Student: The target is a secretion system C-terminal sorting domain-containing protein from Chryseobacterium: MSLPNPTIDILNIKTDSKINSVSVVDLTGRKVNVRLDSDKVDVRSLPAGTYLINVETKDGISTEKFIKK

The starting nanobody is: QVQLQESGGGLVQAGGSLRLSCATSTHRSKIIILAWFRQAPGKEREFVAVLMVALRETDYANSVKNRFTISRDNAKNTVYLQMNSLKPEDTAVYYCAALVYRPGGGGSSLQLNWGQGTQVTVSS

This is the structural model for those sequences.
């Protein structure tokens, strides 16, 4: 799984599996609310900073870092 | 369930070194990240270092980059923070944290867990 980094507004998730859920956590330990639309995650409302995105599929969970500008 | 226990804090002179340890134990959970945070008196808890377990990647706060190293011993289920070239500004309670995944889906499958903290005091 790969993600653009850094980003301003939309994260595109590349995966061969159907996405069951997405969760984003900031590095202060807080979950942040984001919208998932198909394979796109809207991060426009997030403050600038470093985040971890967790993508759940039938095959388990994948985690990636992204930087919001 | 995740249990985290920090150790290795203490008093150290500026310029010195200290290694923190965090024993981890899990039950029915997969650790996604391991991290160190710190909180100085009167300040918000701040990020220090992170280990992204599956990616085997690390990242650091700019204030500790090149001085601190996060690492893990999988055989001992222990994560470490090696702190070199310590400064009085590094004085804080240091917390170990783990982001864990429990299979089963839904919005609560990820959970951030904290240890109780260990005090590090750097004197000039």

What is the site like?

Tutor: It spans target strands, with hydrophobic V25, L52 and I61 among polar S23, N54, E56 and K65, and loops that include L27, T28, G29 and K58. Numbering is sequential along each chain, not by an antibody scheme. All structures here are predicted, and every outcome is computed from them rather than measured. The starting nanobody has no reliable placement on the target.

Student: How does G104L+L110E+L112N, in the binder's CDR3, fare?

Tutor: It ranks lower than the start. Two leucines turn polar and a flexible glycine gains bulk, but neither design docks convincingly, so contacts cannot explain the result.

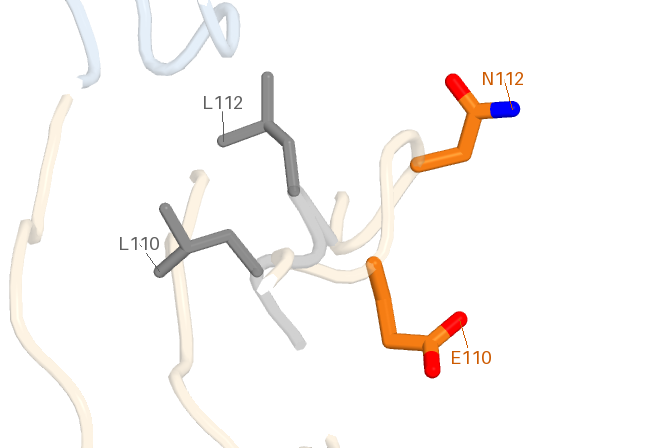
L110E and L112N, with the old binder laid onto the new pose and no target residue near enough to draw; close-ups show old side chains in gray, new in orange and target residues in blue. Here and below, any dashes link polar atoms that lie close in one sampled model; a bond that most other predictions lack is treated as absent in the text.

Student: What about M52F in CDR2?

Tutor: It underperforms the start in silico. A rigid ring replaces a flexible chain, again with no dependable pose to interpret.

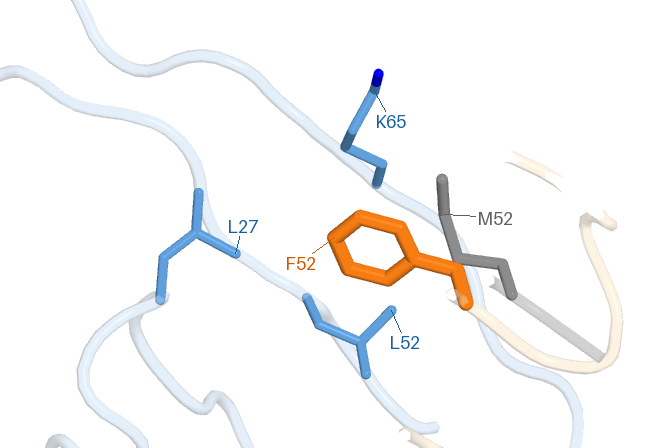
M52F with target L27, L52 and K65.

Student: And I33M in CDR1?

Tutor: It is a better predicted binder and becomes the current lead. A clear pose emerges, with M33 against target L27 and L52. Unbranched methionine may fit this hydrophobic patch more easily than branched isoleucine.

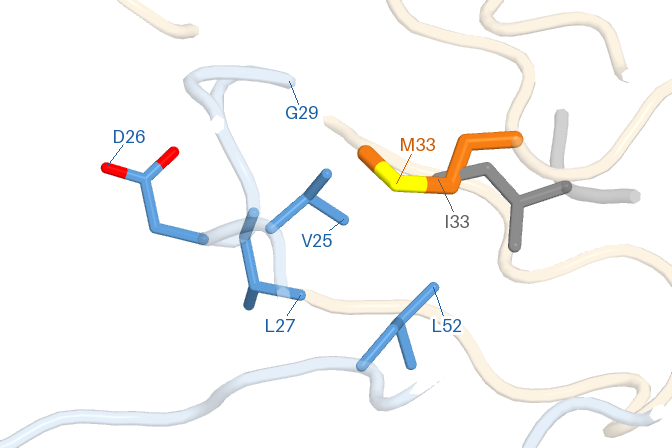
I33M with target V25, L27 and L52.

Student: Building on that, what does I32V+M33F+S108F do?

Tutor: It is predicted to diminish binding, and the pose becomes uncertain. In the current lead, I32 only grazes the target strands and S108 brushes target K31. Disturbing M33's firmer packing is a plausible cause, though the mutations cannot be separated.

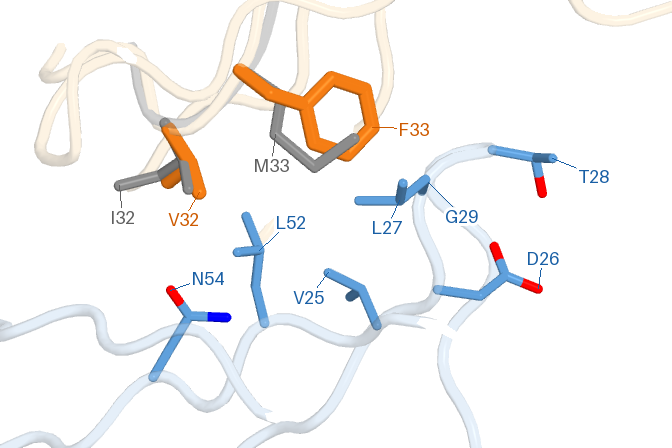
M33F and I32V laid onto the earlier pose, with target V25, L27, L52 and N54.

Student: How about G107N+L112I in CDR3?

Tutor: This variant ranks lower, with no settled placement. G107's backbone hydrogen-bonds to target K31, and L112 rests on target G29. Reduced backbone freedom or altered branching could upset those contacts.

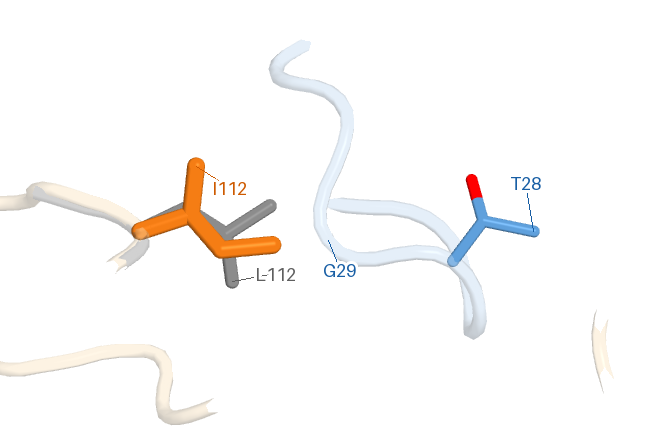
L112I with target T28 and G29.

Student: And L55I+S108T+L110P?

Tutor: It is a poorer predicted binder and lacks a reliable pose. In the current lead, L55 lies against target K65, S108 skims target K31, and L110 meets target K31 and N54. Proline may distort CDR3, but the new branching at 55 or 108 could also matter.

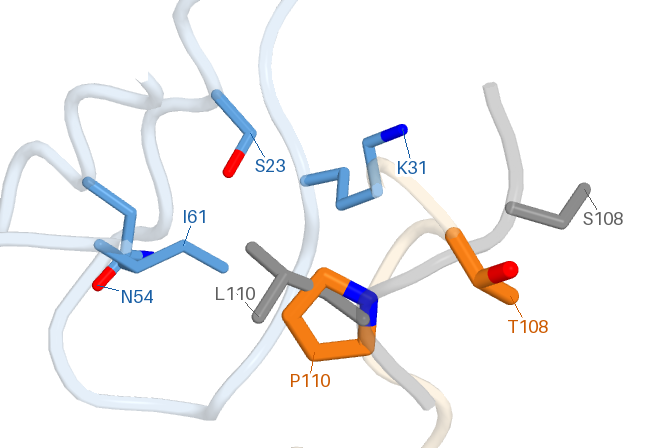
L110P and S108T with target S23, K31, N54 and I61.

Student: What happens with M52A?

Tutor: It ranks far lower, and the docking is no longer clear. Binder M52 nestles against target L52 and K65, which alanine is probably too short to reach. Phenylalanine also hurt in the starting design, suggesting that both reach and flexibility count.

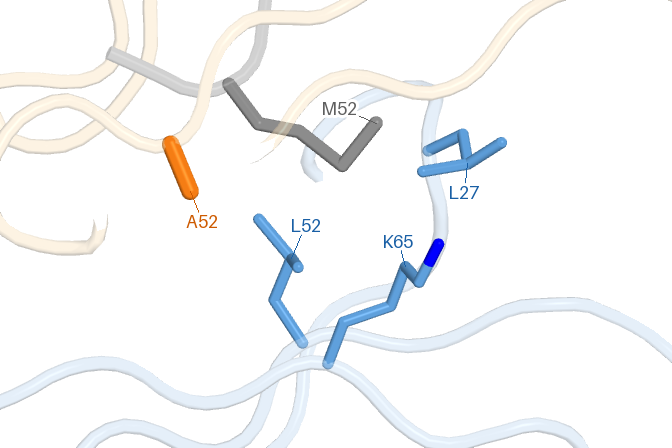
M52A with target L27, L52 and K65.

Student: What does I32S do?

Tutor: It underperforms in silico and leaves the pose in doubt. I32 makes only glancing contact with target L52, N54, I61 and T63, which explains little. Its hydrophobic bulk might instead support CDR1's shape.

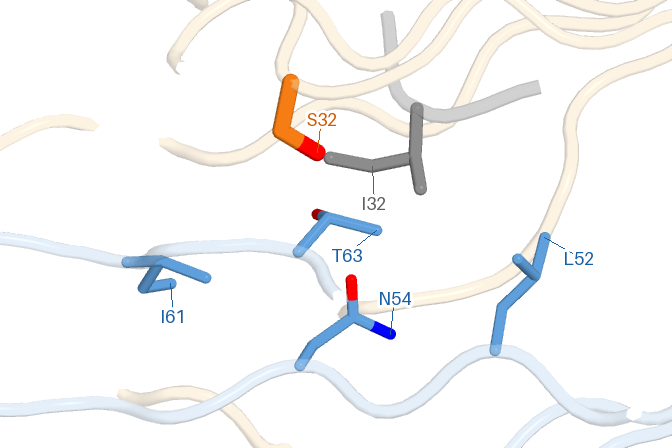
I32S with target L52, N54, I61 and T63.

Student: And Y101H in CDR3?

Tutor: That is predicted to diminish binding, with no trustworthy pose. Y101 hydrogen-bonds to target E56 and lies against both E56 and I61. The smaller, more polar histidine probably covers this surface less well.

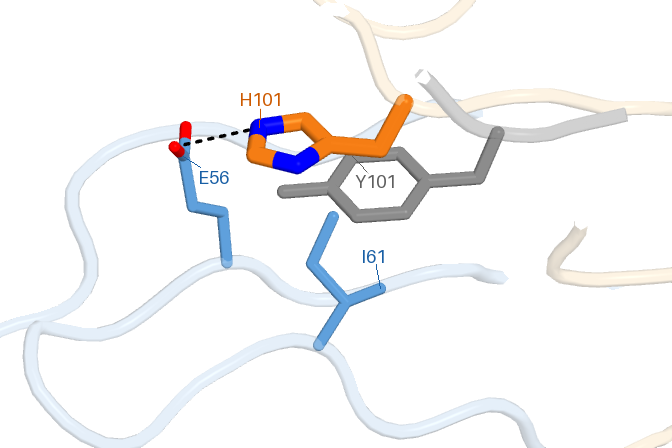
Y101H with target E56 and I61.

Student: How does G105P compare?

Tutor: It ranks lower and docks ambiguously. G105 has no consistent target contact, so the interface offers no explanation, although proline might restrict how CDR3 bends.

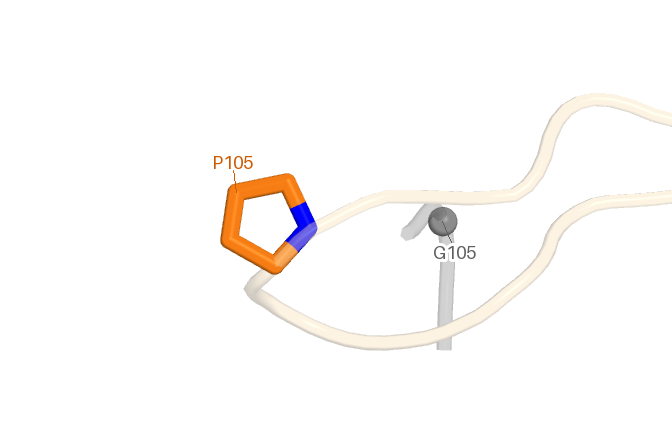
G105P laid onto the earlier pose, with no target residue near enough to draw.

Student: What about D59S+Y101R+L110S?

Tutor: It is a far poorer predicted binder, without a defined pose. It replaces D59 against target L27, Y101 against target E56 and I61, and L110 against target K31 and N54. Arginine could in principle pair with E56, but lost packing may outweigh any attraction.

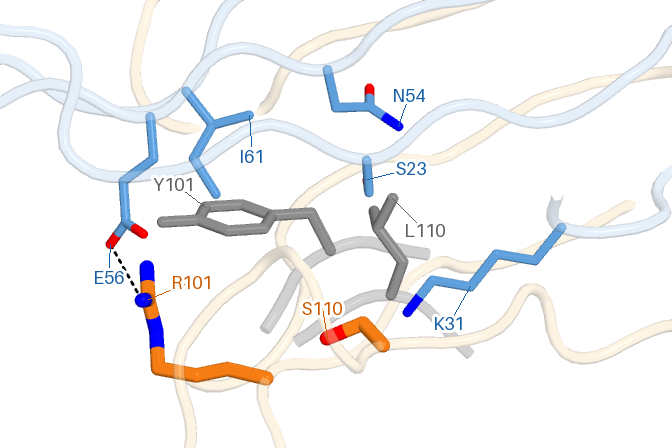
L110S and Y101R with target K31, N54, E56 and I61.

Student: And I32V+L55G?

Tutor: The pair underperforms in silico, and its placement is unclear. Valine trims the lightly engaged I32, while glycine removes the CDR2 side chain that meets target K65. Either could contribute.

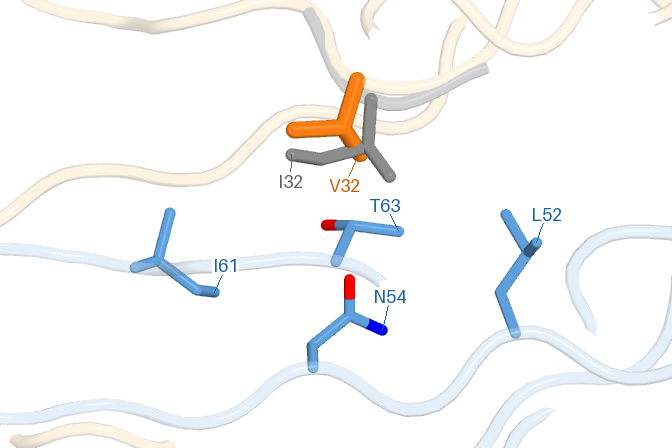
I32V laid onto the earlier pose, with target L52, N54, I61 and T63.

Student: Where does I32L+V50S+Y101R land?

Tutor: It ranks far lower, with no convincing pose. Besides reshaping I32, it puts a polar group where V50 meets target L27 and removes the ring over target E56 and I61. Both variants containing Y101R fall sharply, which casts suspicion on it without isolating it.

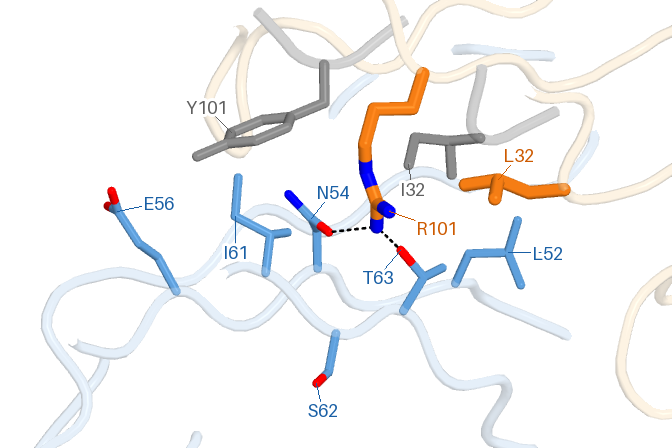
Y101R and I32L with target L52, N54, E56 and I61.

Student: What does P103R+L112R do?

Tutor: It is predicted to boost binding greatly, and both mutations join I33M in the current lead. P103 has no lasting target contact, whereas R103 hydrogen-bonds to the backbone of target K58. R112 keeps leucine's contact with target G29 and adds a hydrogen bond to the backbone of target T28. These long hydrogen-bond donors plausibly anchor CDR3 to separate target loops, though their individual shares are unknown.

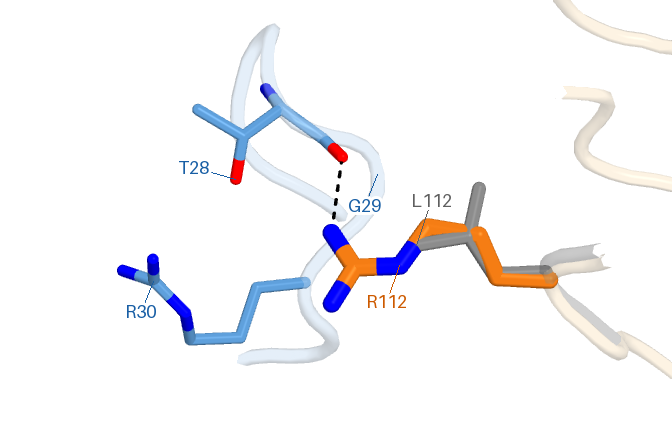
L112R with target T28, G29 and R30.

Student: From there, how does Y101W+G105P+L110M fare?

Tutor: It outperforms the current lead in silico and takes its place. W101 gives up tyrosine's hydrogen bond to target E56 but covers target G60 as well as E56 and I61, while binder S108 now hydrogen-bonds to E56. M110 sits against target S23 and N54, as L110 does in the preceding design, and P105 stays unengaged. The broader ring may help, but no variant isolates it. G105P hurt on its own earlier, so it may be either tolerated here or outweighed.

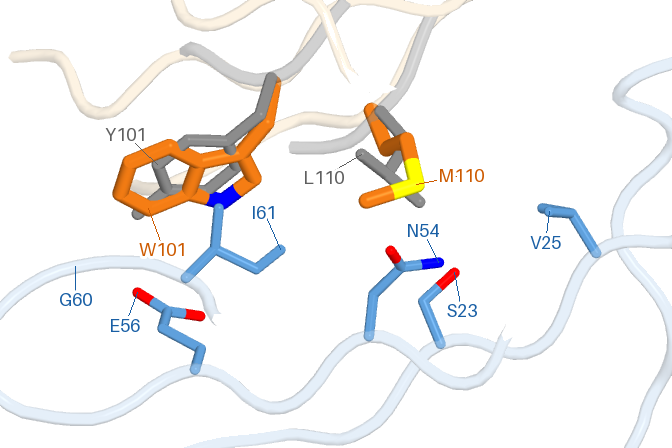
L110M and Y101W with target S23, N54, E56, G60 and I61.

Student: And K30T+G106S+R112N?

Tutor: It ranks about the same, so the current lead stays. Binder T30 still touches target I61 but lacks lysine's hydrogen bond to that residue's backbone, and position 106 remains unengaged. N112 bonds to the backbone of target G29 instead of T28 and removes a positive charge near target R30. Lost contacts and relieved repulsion may cancel.

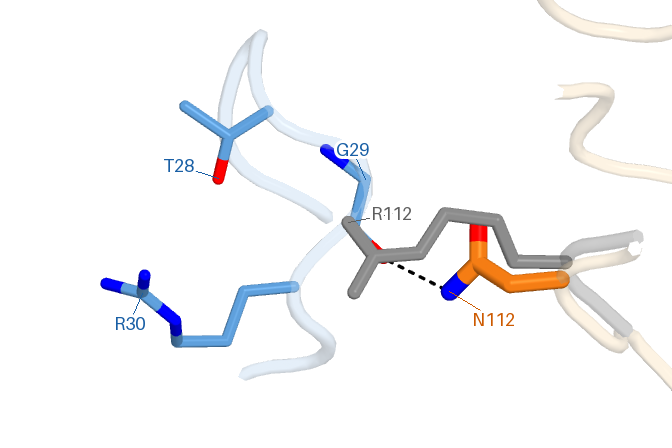
R112N with target T28, G29 and R30.

Student: What about L99P+W101Y+S108F?

Tutor: This is a far poorer predicted binder, with an unresolved pose. L99 contacts target V25, and proline there may distort the base of CDR3. Tyrosine shrinks the ring over target G60 and I61, and phenylalanine lacks S108's hydroxyl for bonding to target E56. Any of these could contribute.

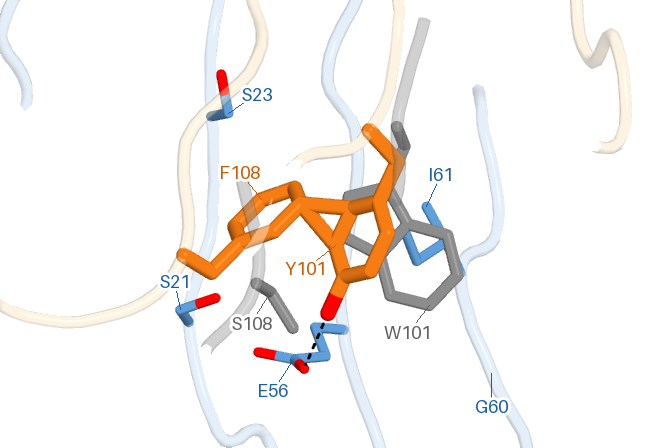
W101Y and S108F with target S23, E56, G60 and I61.

Student: How does L99F+S108D+R112E do?

Tutor: It underperforms badly in silico and has no reliable placement. Phenylalanine may crowd target V25, and aspartate may repel S108's partner, target E56. Glutamate might suit target R30, but its side chain cannot donate a hydrogen bond to the backbone of target T28. The effects are not separable.

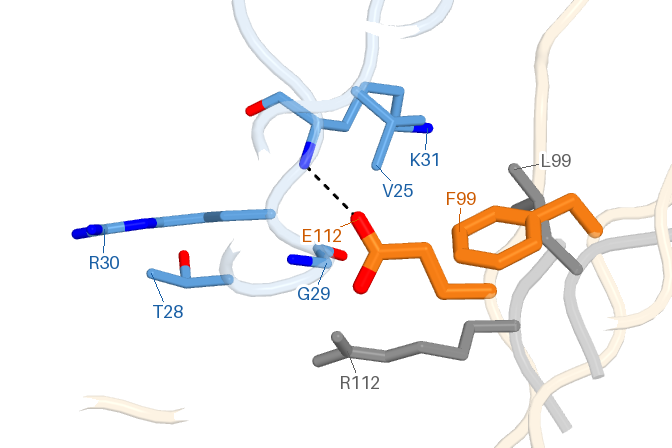
R112E and L99F with target V25, T28, G29 and R30.

Student: And L55G alone?

Tutor: It ranks far lower, and the pose loses definition. In the current lead, L55 lies against target E64 and K65, probably along their carbon chains. Glycine removes that surface and may also loosen CDR2.

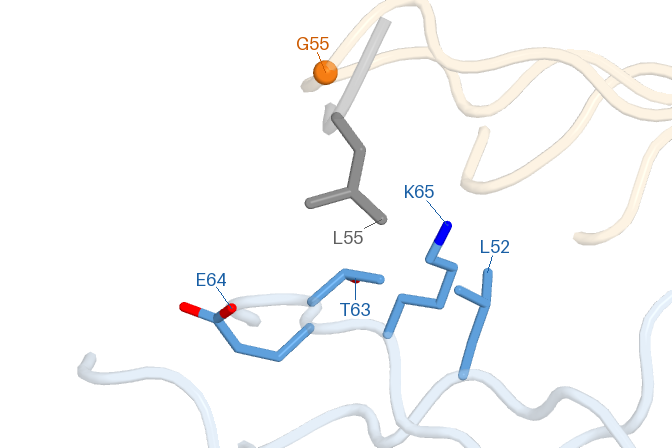
L55G laid onto the earlier pose, with target L52, T63, E64 and K65.

Student: Which design is best overall?

Tutor: The one carrying I33M+Y101W+P103R+G105P+L110M+L112R, a far better predicted binder than the start, with a confidently modelled interface: QVQLQESGGGLVQAGGSLRLSCATSTHRSKIIMLAWFRQAPGKEREFVAVLMVALRETDYANSVKNRFTISRDNAKNTVYLQMNSLKPEDTAVYYCAALVWRRGPGGSSMQRNWGQGTQVTVSS

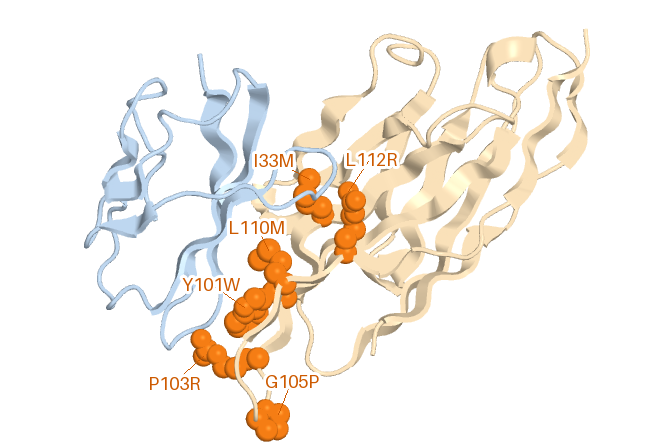
The final complex, with the target pale blue, the binder pale orange and side chains that differ from the start as orange spheres.

Student: So what does this target want from a binder?

Tutor: The predictions favor a hydrophobic core, with flexible binder M33 and M52 against target L27 and L52, and binder L55 along target E64 and K65. Single mutations support those choices. In the model, binder V50 and D59 also meet target L27, L99 covers target V25, M110 meets target S23 and N54, and framework F37 and F47 contact target T28. A large aromatic at binder position 101 appears to suit target E56, G60 and I61.

Around that core, they favor hydrogen-bond donors, though the evidence comes from combined mutations. Binder R103 reaches the backbone of target T57 and K58 and forms a salt bridge with target E56, which also bonds to binder S108. Arginine or asparagine at binder position 112 engages the target's T28–G29 backbone. Binder E57, never varied, adds a salt bridge to target K65.

They disfavor stripping the side chains at binder positions 52 and 55, serine at 32 and histidine at 101. Less certainly, they also disfavor arginine at 101, proline at 99 or 110, and an acidic residue facing target E56.